Q: The target is a regulatory LuxR family protein from Pseudonocardia, possibly a single domain of it.

Target sequence: MPTDVPVLVVGPNDLVTTSVGTALSARGFAVHAWTGAGPLPAPPARGGVAVVNLDVPDPAERVSYAVVAGWSVLVLGRASEPERTAAAVAAGAHAQLSRRAPLDALVHEVAELREGRPGMTEDQRAAWMAVHHRVLLDVDAGRRRLDLLTDREFEVLQRMERGQKAAEISAEARVAMSTVRSHIRSILTKLEVNSQQRAVELYRDTRRHARRTRTGVEDLVPGR

Starting minibinder: MSFSSSKERDANLEKLQKYLIEKGYISDPVDLSPFFEATDISIDELVESILEYAREKKRKEKK

Predicted complex (target, then binder):
Amino acid sequence: MPTDVPVLVVGPNDLVTTSVGTALSARGFAVHAWTGAGPLPAPPARGGVAVVNLDVPDPAERVSYAVVAGWSVLVLGRASEPERTAAAVAAGAHAQLSRRAPLDALVHEVAELREGRPGMTEDQRAAWMAVHHRVLLDVDAGRRRLDLLTDREFEVLQRMERGQKAAEISAEARVAMSTVRSHIRSILTKLEVNSQQRAVELYRDTRRHARRTRTGVEDLVPGR
Amino acid sequence: MSFSSSKERDANLEKLQKYLIEKGYISDPVDLSPFFEATDISIDELVESILEYAREKKRKEKK
Repeated sequence: MPTDVPVLVVGPNDLVTTSVGTALSARGFAVHAWTGAGPLPAPPARGGVAVVNLDVPDPAERVSYAVVAGWSVLVLGRASEPERTAAAVAAGAHAQLSRRAPLDALVHEVAELREGRPGMTEDQRAAWMAVHHRVLLDVDAGRRRLDLLTDREFEVLQRMERGQKAAEISAEARVAMSTVRSHIRSILTKLEVNSQQRAVELYRDTRRHARRTRTGVEDLVPGR
Repeated sequence: MSFSSSKERDANLEKLQKYLIEKGYISDPVDLSPFFEATDISIDELVESILEYAREKKRKEKK
């Protein structure tokens, strides 16, 4: 019976999340919405399926909350952002679908998870784990390059990240323009990038991963 | 303005209607149930179809 366990649709109050819930409800599933950012309630003893929209600020954390609570987790991701899906699989997601997949595939995967069947083959899961590990290696490499910066260079990079141009940096730090340009050139060389924009992107990427990365959370229950 | 007689399906369609009204996509409830009878379209296609329909409805309401 497709309605004998709950389906929790997790995501923001947006058109995608609401439409997914409505589509599943139209096929007879008992669908509830969850828009909260924190821990999820446990499913009933008979089980439950959580469908998680990855189009949120901290998608892997959301997935981890659902897995830890005991839900069977299907994630919905964008094909253009495979790193989000990879992080979700690493956080313990049992199945994944692209938002480009047919609605019949969504219904099928929810039904399979309800029955306790695997949502991914070993090969599919390994492929996603490889994507995730490559992303983590890239972030680690960026962090190591940032460690090569002097305190002055790092201050200049922080000002660039705030949107300051070289002239503004020169004026506010009371440093000659030639000195600012030399710092910028050294930053680009040490970070192995060819533009200020790329340097700022690398800095922002490493800050995001450092703030939210917890080894236990991202690796907690990969295969449960 | 048509809602399904199924109690649970009506509740989810009603939530979607409220979302569209709250965001200004439509002014009054519309029958969205036909969009959810299709099975071979994607989630993105479903969402796009709903948005296109809502924009056309809003355009006609301005007349």

A: All structures and outcomes here are a model's predictions, with nothing measured in a lab.

Q: The first step is F36N, in the binder's second helix. How does it fare?

A: It scores far below the baseline, our starting design. F36 rests against the target's S19, T22 and A23, and its backbone hydrogen-bonds to R27. Asparagine yields no reliable pose, probably because a small polar group cannot replace the ring's broad cover.

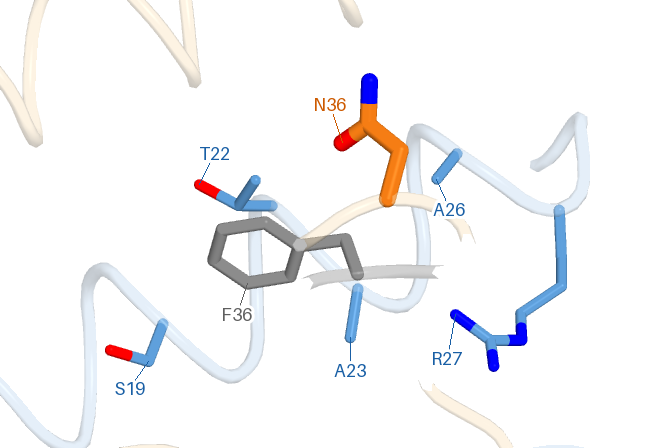
F36N near target S19, T22, A23 and R27, with the old side chain gray, the new one orange and target residues blue. The close-ups each come from a single predicted structure, whose polar contacts are dashed; the text follows the consensus of the predictions, so the two can differ.

Q: What about L16V with Y19D, both in the first helix?

A: The pair scores below the baseline. Valine meets target T18, which leucine only grazes. Aspartate gives up tyrosine's packing on target N13, D14 and L15 and its hydrogen bond to the L15 backbone. That loss is a plausible cause, though the edits are not separated.

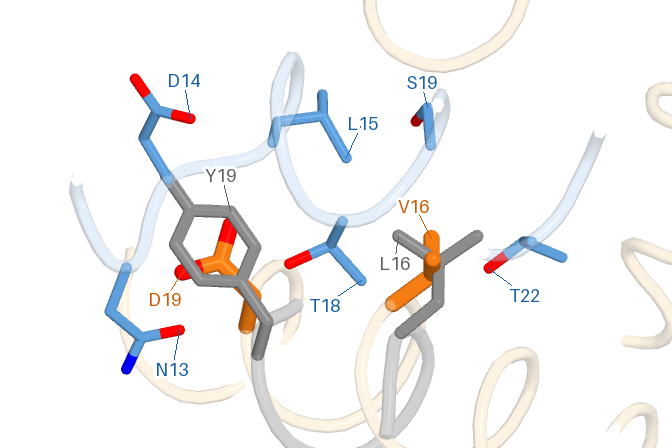
L16V and Y19D with target N13, D14, L15 and T18.

Q: And L13F with I50M, in the first and third helices?

A: Together they score level with the baseline, which stays. Phenylalanine keeps leucine's contact with target T22 and adds A26, while the binder's R9 loses A26, so this may be just an exchange. Methionine, like isoleucine, only brushes target L15 and S19.

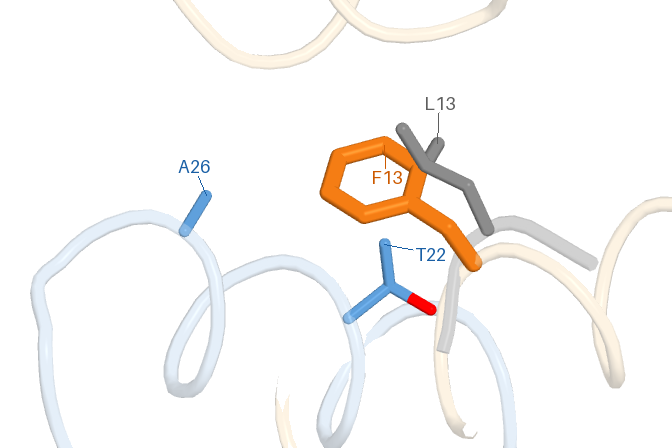
L13F with target T22 and A26.

Q: What does E8N do in the first helix?

A: The score hardly moves, so the edit is set aside. Both side chains lie against target A30 and hydrogen-bond to the V31 backbone, and asparagine also packs on V31. The negative charge seems dispensable.

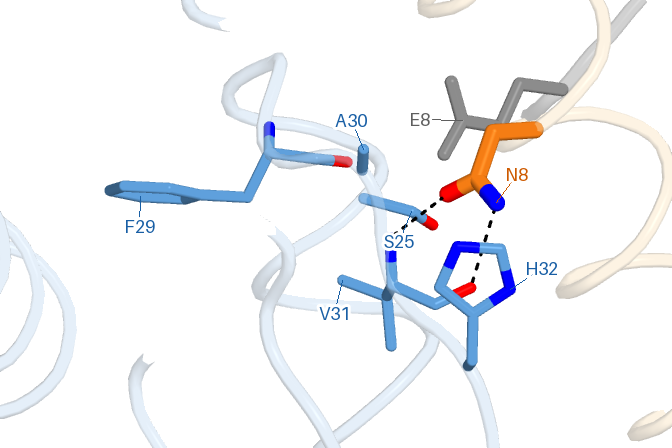
E8N with target A30 and V31.

Q: Next door, R9T?

A: It ties with the baseline. Arginine's packing on target A26 gives way to a hydrogen bond from threonine to the S25 backbone, apparently an even trade.

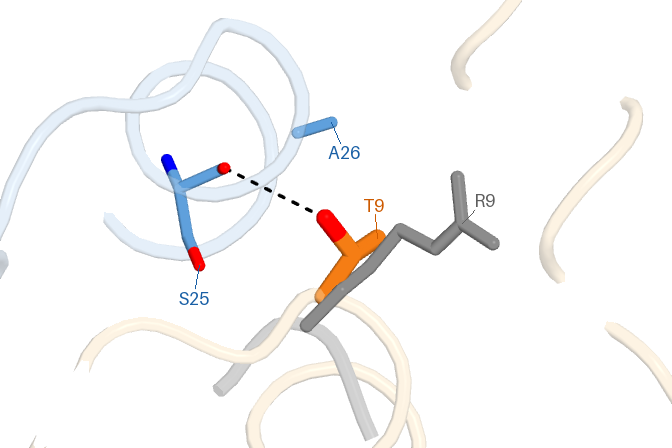
R9T with target S25 and A26.

Q: How about L16W?

A: This scores far below the baseline. Leucine sits just off target L15, T18, S19 and T22, and with tryptophan the model cannot place the binder confidently. The gap may be too narrow for a double ring.

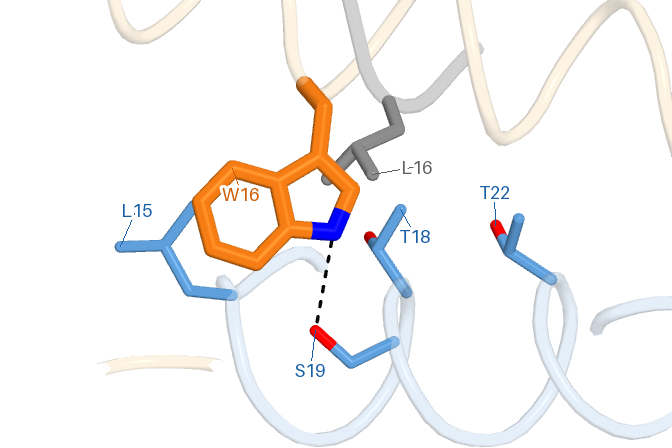
L16W with target L15, T18, S19 and T22.

Q: And I41M, in the loop before the third helix?

A: The score falls far below the baseline. I41 forms a backbone-to-backbone hydrogen bond with target L103, and methionine leaves no dependable pose. Methionine could make that same bond, so the contacts do not explain the drop.

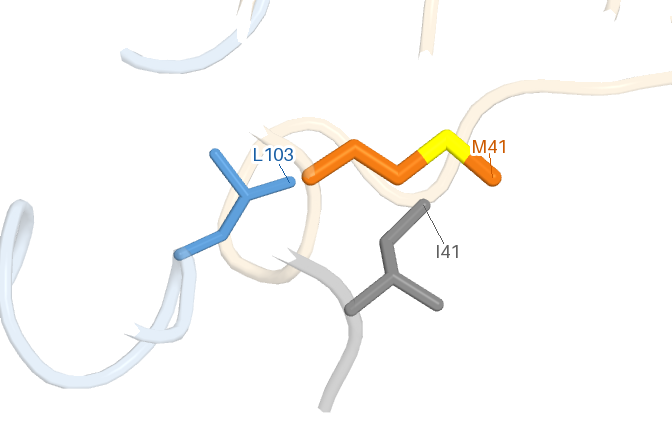
I41M, laid onto the earlier design's pose, with target L103.

Q: What happens with I43E, in the third helix?

A: It lands far below the baseline. I43 nestles against target V20, L76 and R99, and bonds to R99 backbone to backbone. No confident placement emerges with glutamate, likely because burying a charge beside valine and leucine is costly.

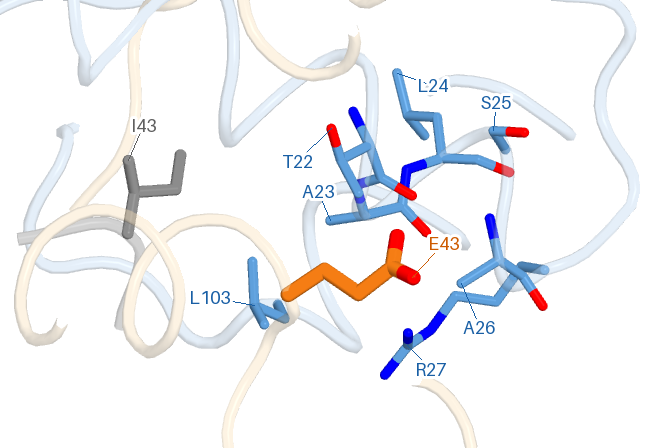
I43E, laid onto the earlier design's pose, with target residues including A23, L24 and L103.

Q: Back in the loop, I41V?

A: It scores about the same as the baseline. Valine keeps the backbone bond to target L103 and also packs against it. Valine and isoleucine both branch close to the backbone, unlike methionine, which may help them hold the loop in shape.

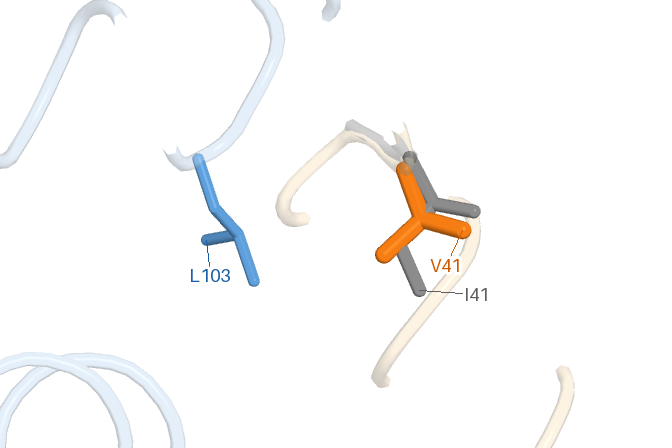
I41V with target L103.

Q: And T39E, in the same loop?

A: That scores below the baseline. Threonine's backbone hydrogen-bonds to the backbone of target D104, whereas glutamate hardly reaches that residue, although the binder's I41 gains packing on L103. Repulsion between the two acidic side chains may be responsible.

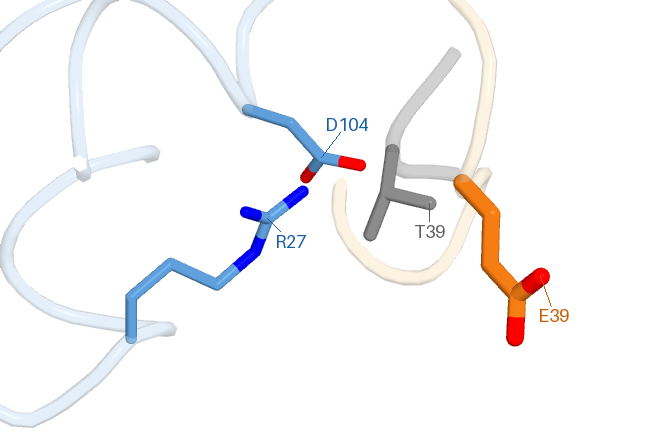
T39E with target R27 and D104.

Q: What does L16N give?

A: No real change in score. Asparagine packs on target T18 and hydrogen-bonds to T18 and T22, where leucine has only glancing contact. Elsewhere, the binder's I43 gains target L106 and its T39 loses the bond to D104. Gains and losses may cancel, and the baseline stays.

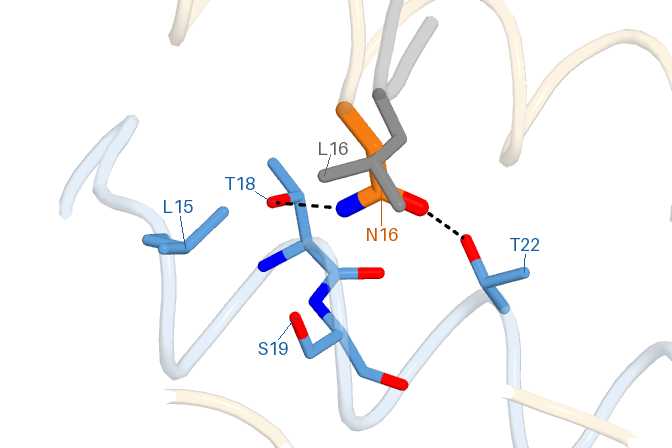
L16N with target T18 and T22.

Q: How do L13W and L16R fare together?

A: They score far below the baseline. Tryptophan still meets target T22, and arginine packs on T18 and G21 and hydrogen-bonds to T22. But the pose shifts: despite fresh contacts elsewhere, the binder's N12 loses its packing and backbone bond to T22, and R9 leaves target A26. Added bulk may displace the helix, though neither edit can be singled out.

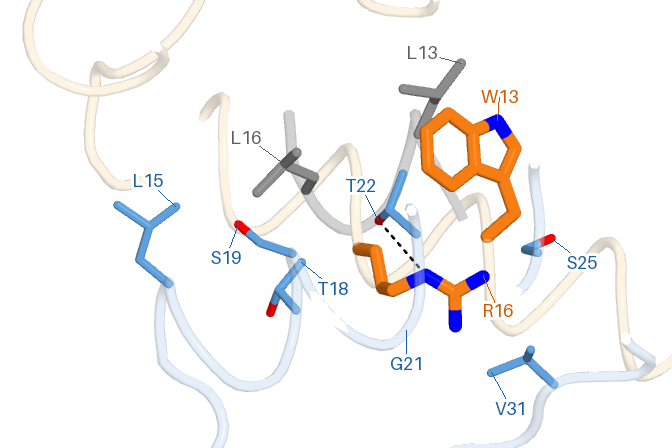
L13W and L16R with target T18, G21 and T22.

Q: And D44E with I50R, both in the third helix?

A: The result is far below the baseline. D44 holds target R99 through packing, a backbone bond and a salt bridge, while I50 skims target L15 and S19. The variant has no trustworthy pose. A longer acid might misalign the bridge, or arginine might disturb a hydrophobic spot.

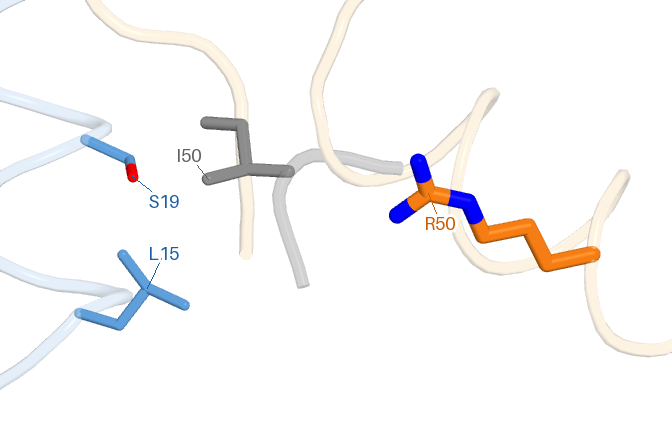
I50R, laid onto the earlier design's pose, with target L15 and S19.

Q: What about R9K?

A: It scores on a par with the baseline. Lysine keeps the positive charge and leans on target S25 instead of A26. Since threonine does equally well, the charge seems to matter little.

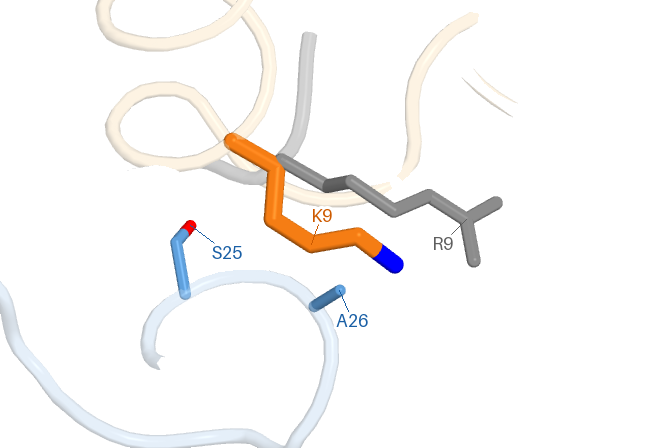
R9K with target S25 and A26.

Q: And N12Y, in the first helix?

A: It drops far below the baseline. N12 fits against target T22 and S25, with a backbone hydrogen bond to T22 and another bond to S25. Tyrosine leaves the pose uncertain, perhaps because its rigid ring is too large for this close approach.

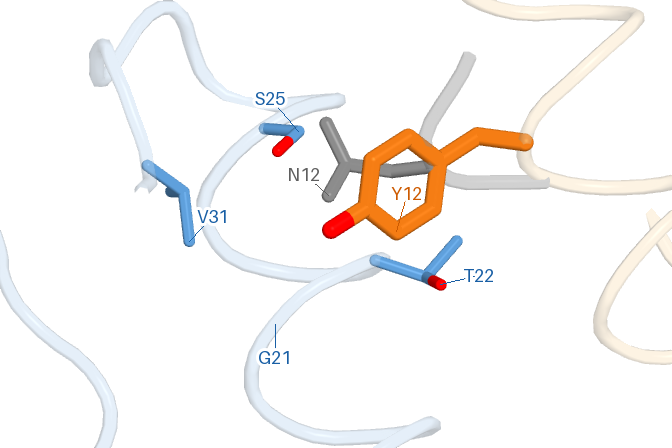
N12Y with target T22, S25 and V31.

Q: What comes of E8N with N12Q?

A: The pair scores above the baseline, and both edits carry forward. N8 retains the contact with target A30 and the bond to the V31 backbone. Q12 loses the hydrogen bond to target S25, but keeps the other contacts and reaches V31. The binder's S5 also gains target G28. E8N alone makes no real difference, which points to glutamine's extra reach or to the combination, as N12Q is never tried alone.

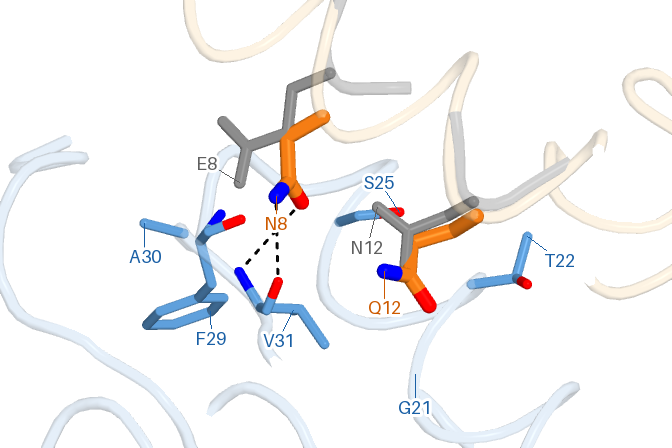
E8N and N12Q with target T22, S25, A30 and V31.

Q: How does L46P fare, in the third helix?

A: It scores far below the new baseline. Leucine packs against target L103, and with proline the model finds no convincing placement. Proline shortens the hydrophobic reach and cannot donate a backbone hydrogen bond, so it may distort the helix that also carries I43 and D44.

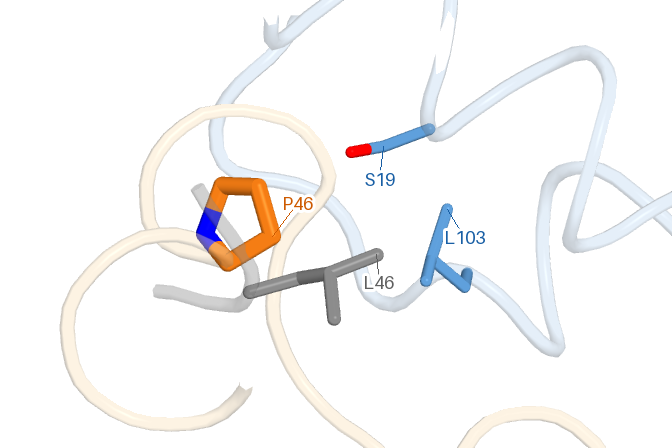
L46P with target S19 and L103.

Q: What does R9F do, in the first helix?

A: It scores above the baseline and is kept. Arginine here touches target S25 and A26, and phenylalanine covers both plus T22. A flat ring probably suits these small helical side chains, offering a broad surface that arginine, lysine and threonine lack.

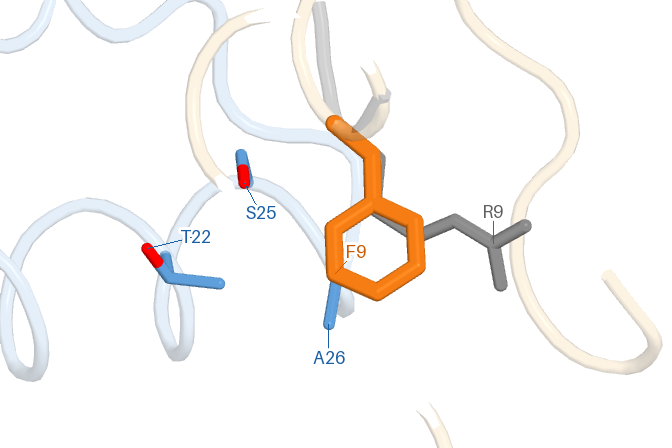
R9F with target T22, S25 and A26.

Q: Which design comes out best?

A: The one carrying E8N, R9F and N12Q, all in the first helix. It scores far above the starting design, and its predicted interface is confident.

Final sequence: MSFSSSKNFDAQLEKLQKYLIEKGYISDPVDLSPFFEATDISIDELVESILEYAREKKRKEKK

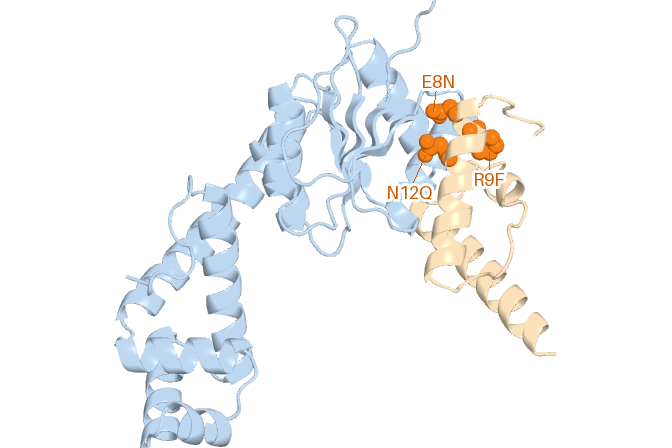
The whole final complex, with the target pale blue, the binder pale orange and the side chains that differ from the start as orange spheres.

Q: What does this target want from a binder?

A: The predictions favor covering the target helix around T22, S25 and A26 with phenylalanine at binder positions 9 and 36, and glutamine at 12, paired with asparagine at 8. They also favor hydrophobic side chains in the third helix: I43 against target V20 and L76, and leucine at 46. In the loop, they prefer threonine at 39 beside target D104, and isoleucine or valine at 41 beside L103. Y19 against target L15 and D44 against target R99 look worth keeping, though each is changed only alongside another edit.

They disfavor large rings at binder positions 12 and 16, asparagine at 36, glutamate at 39 or 43, methionine at 41 and proline at 46.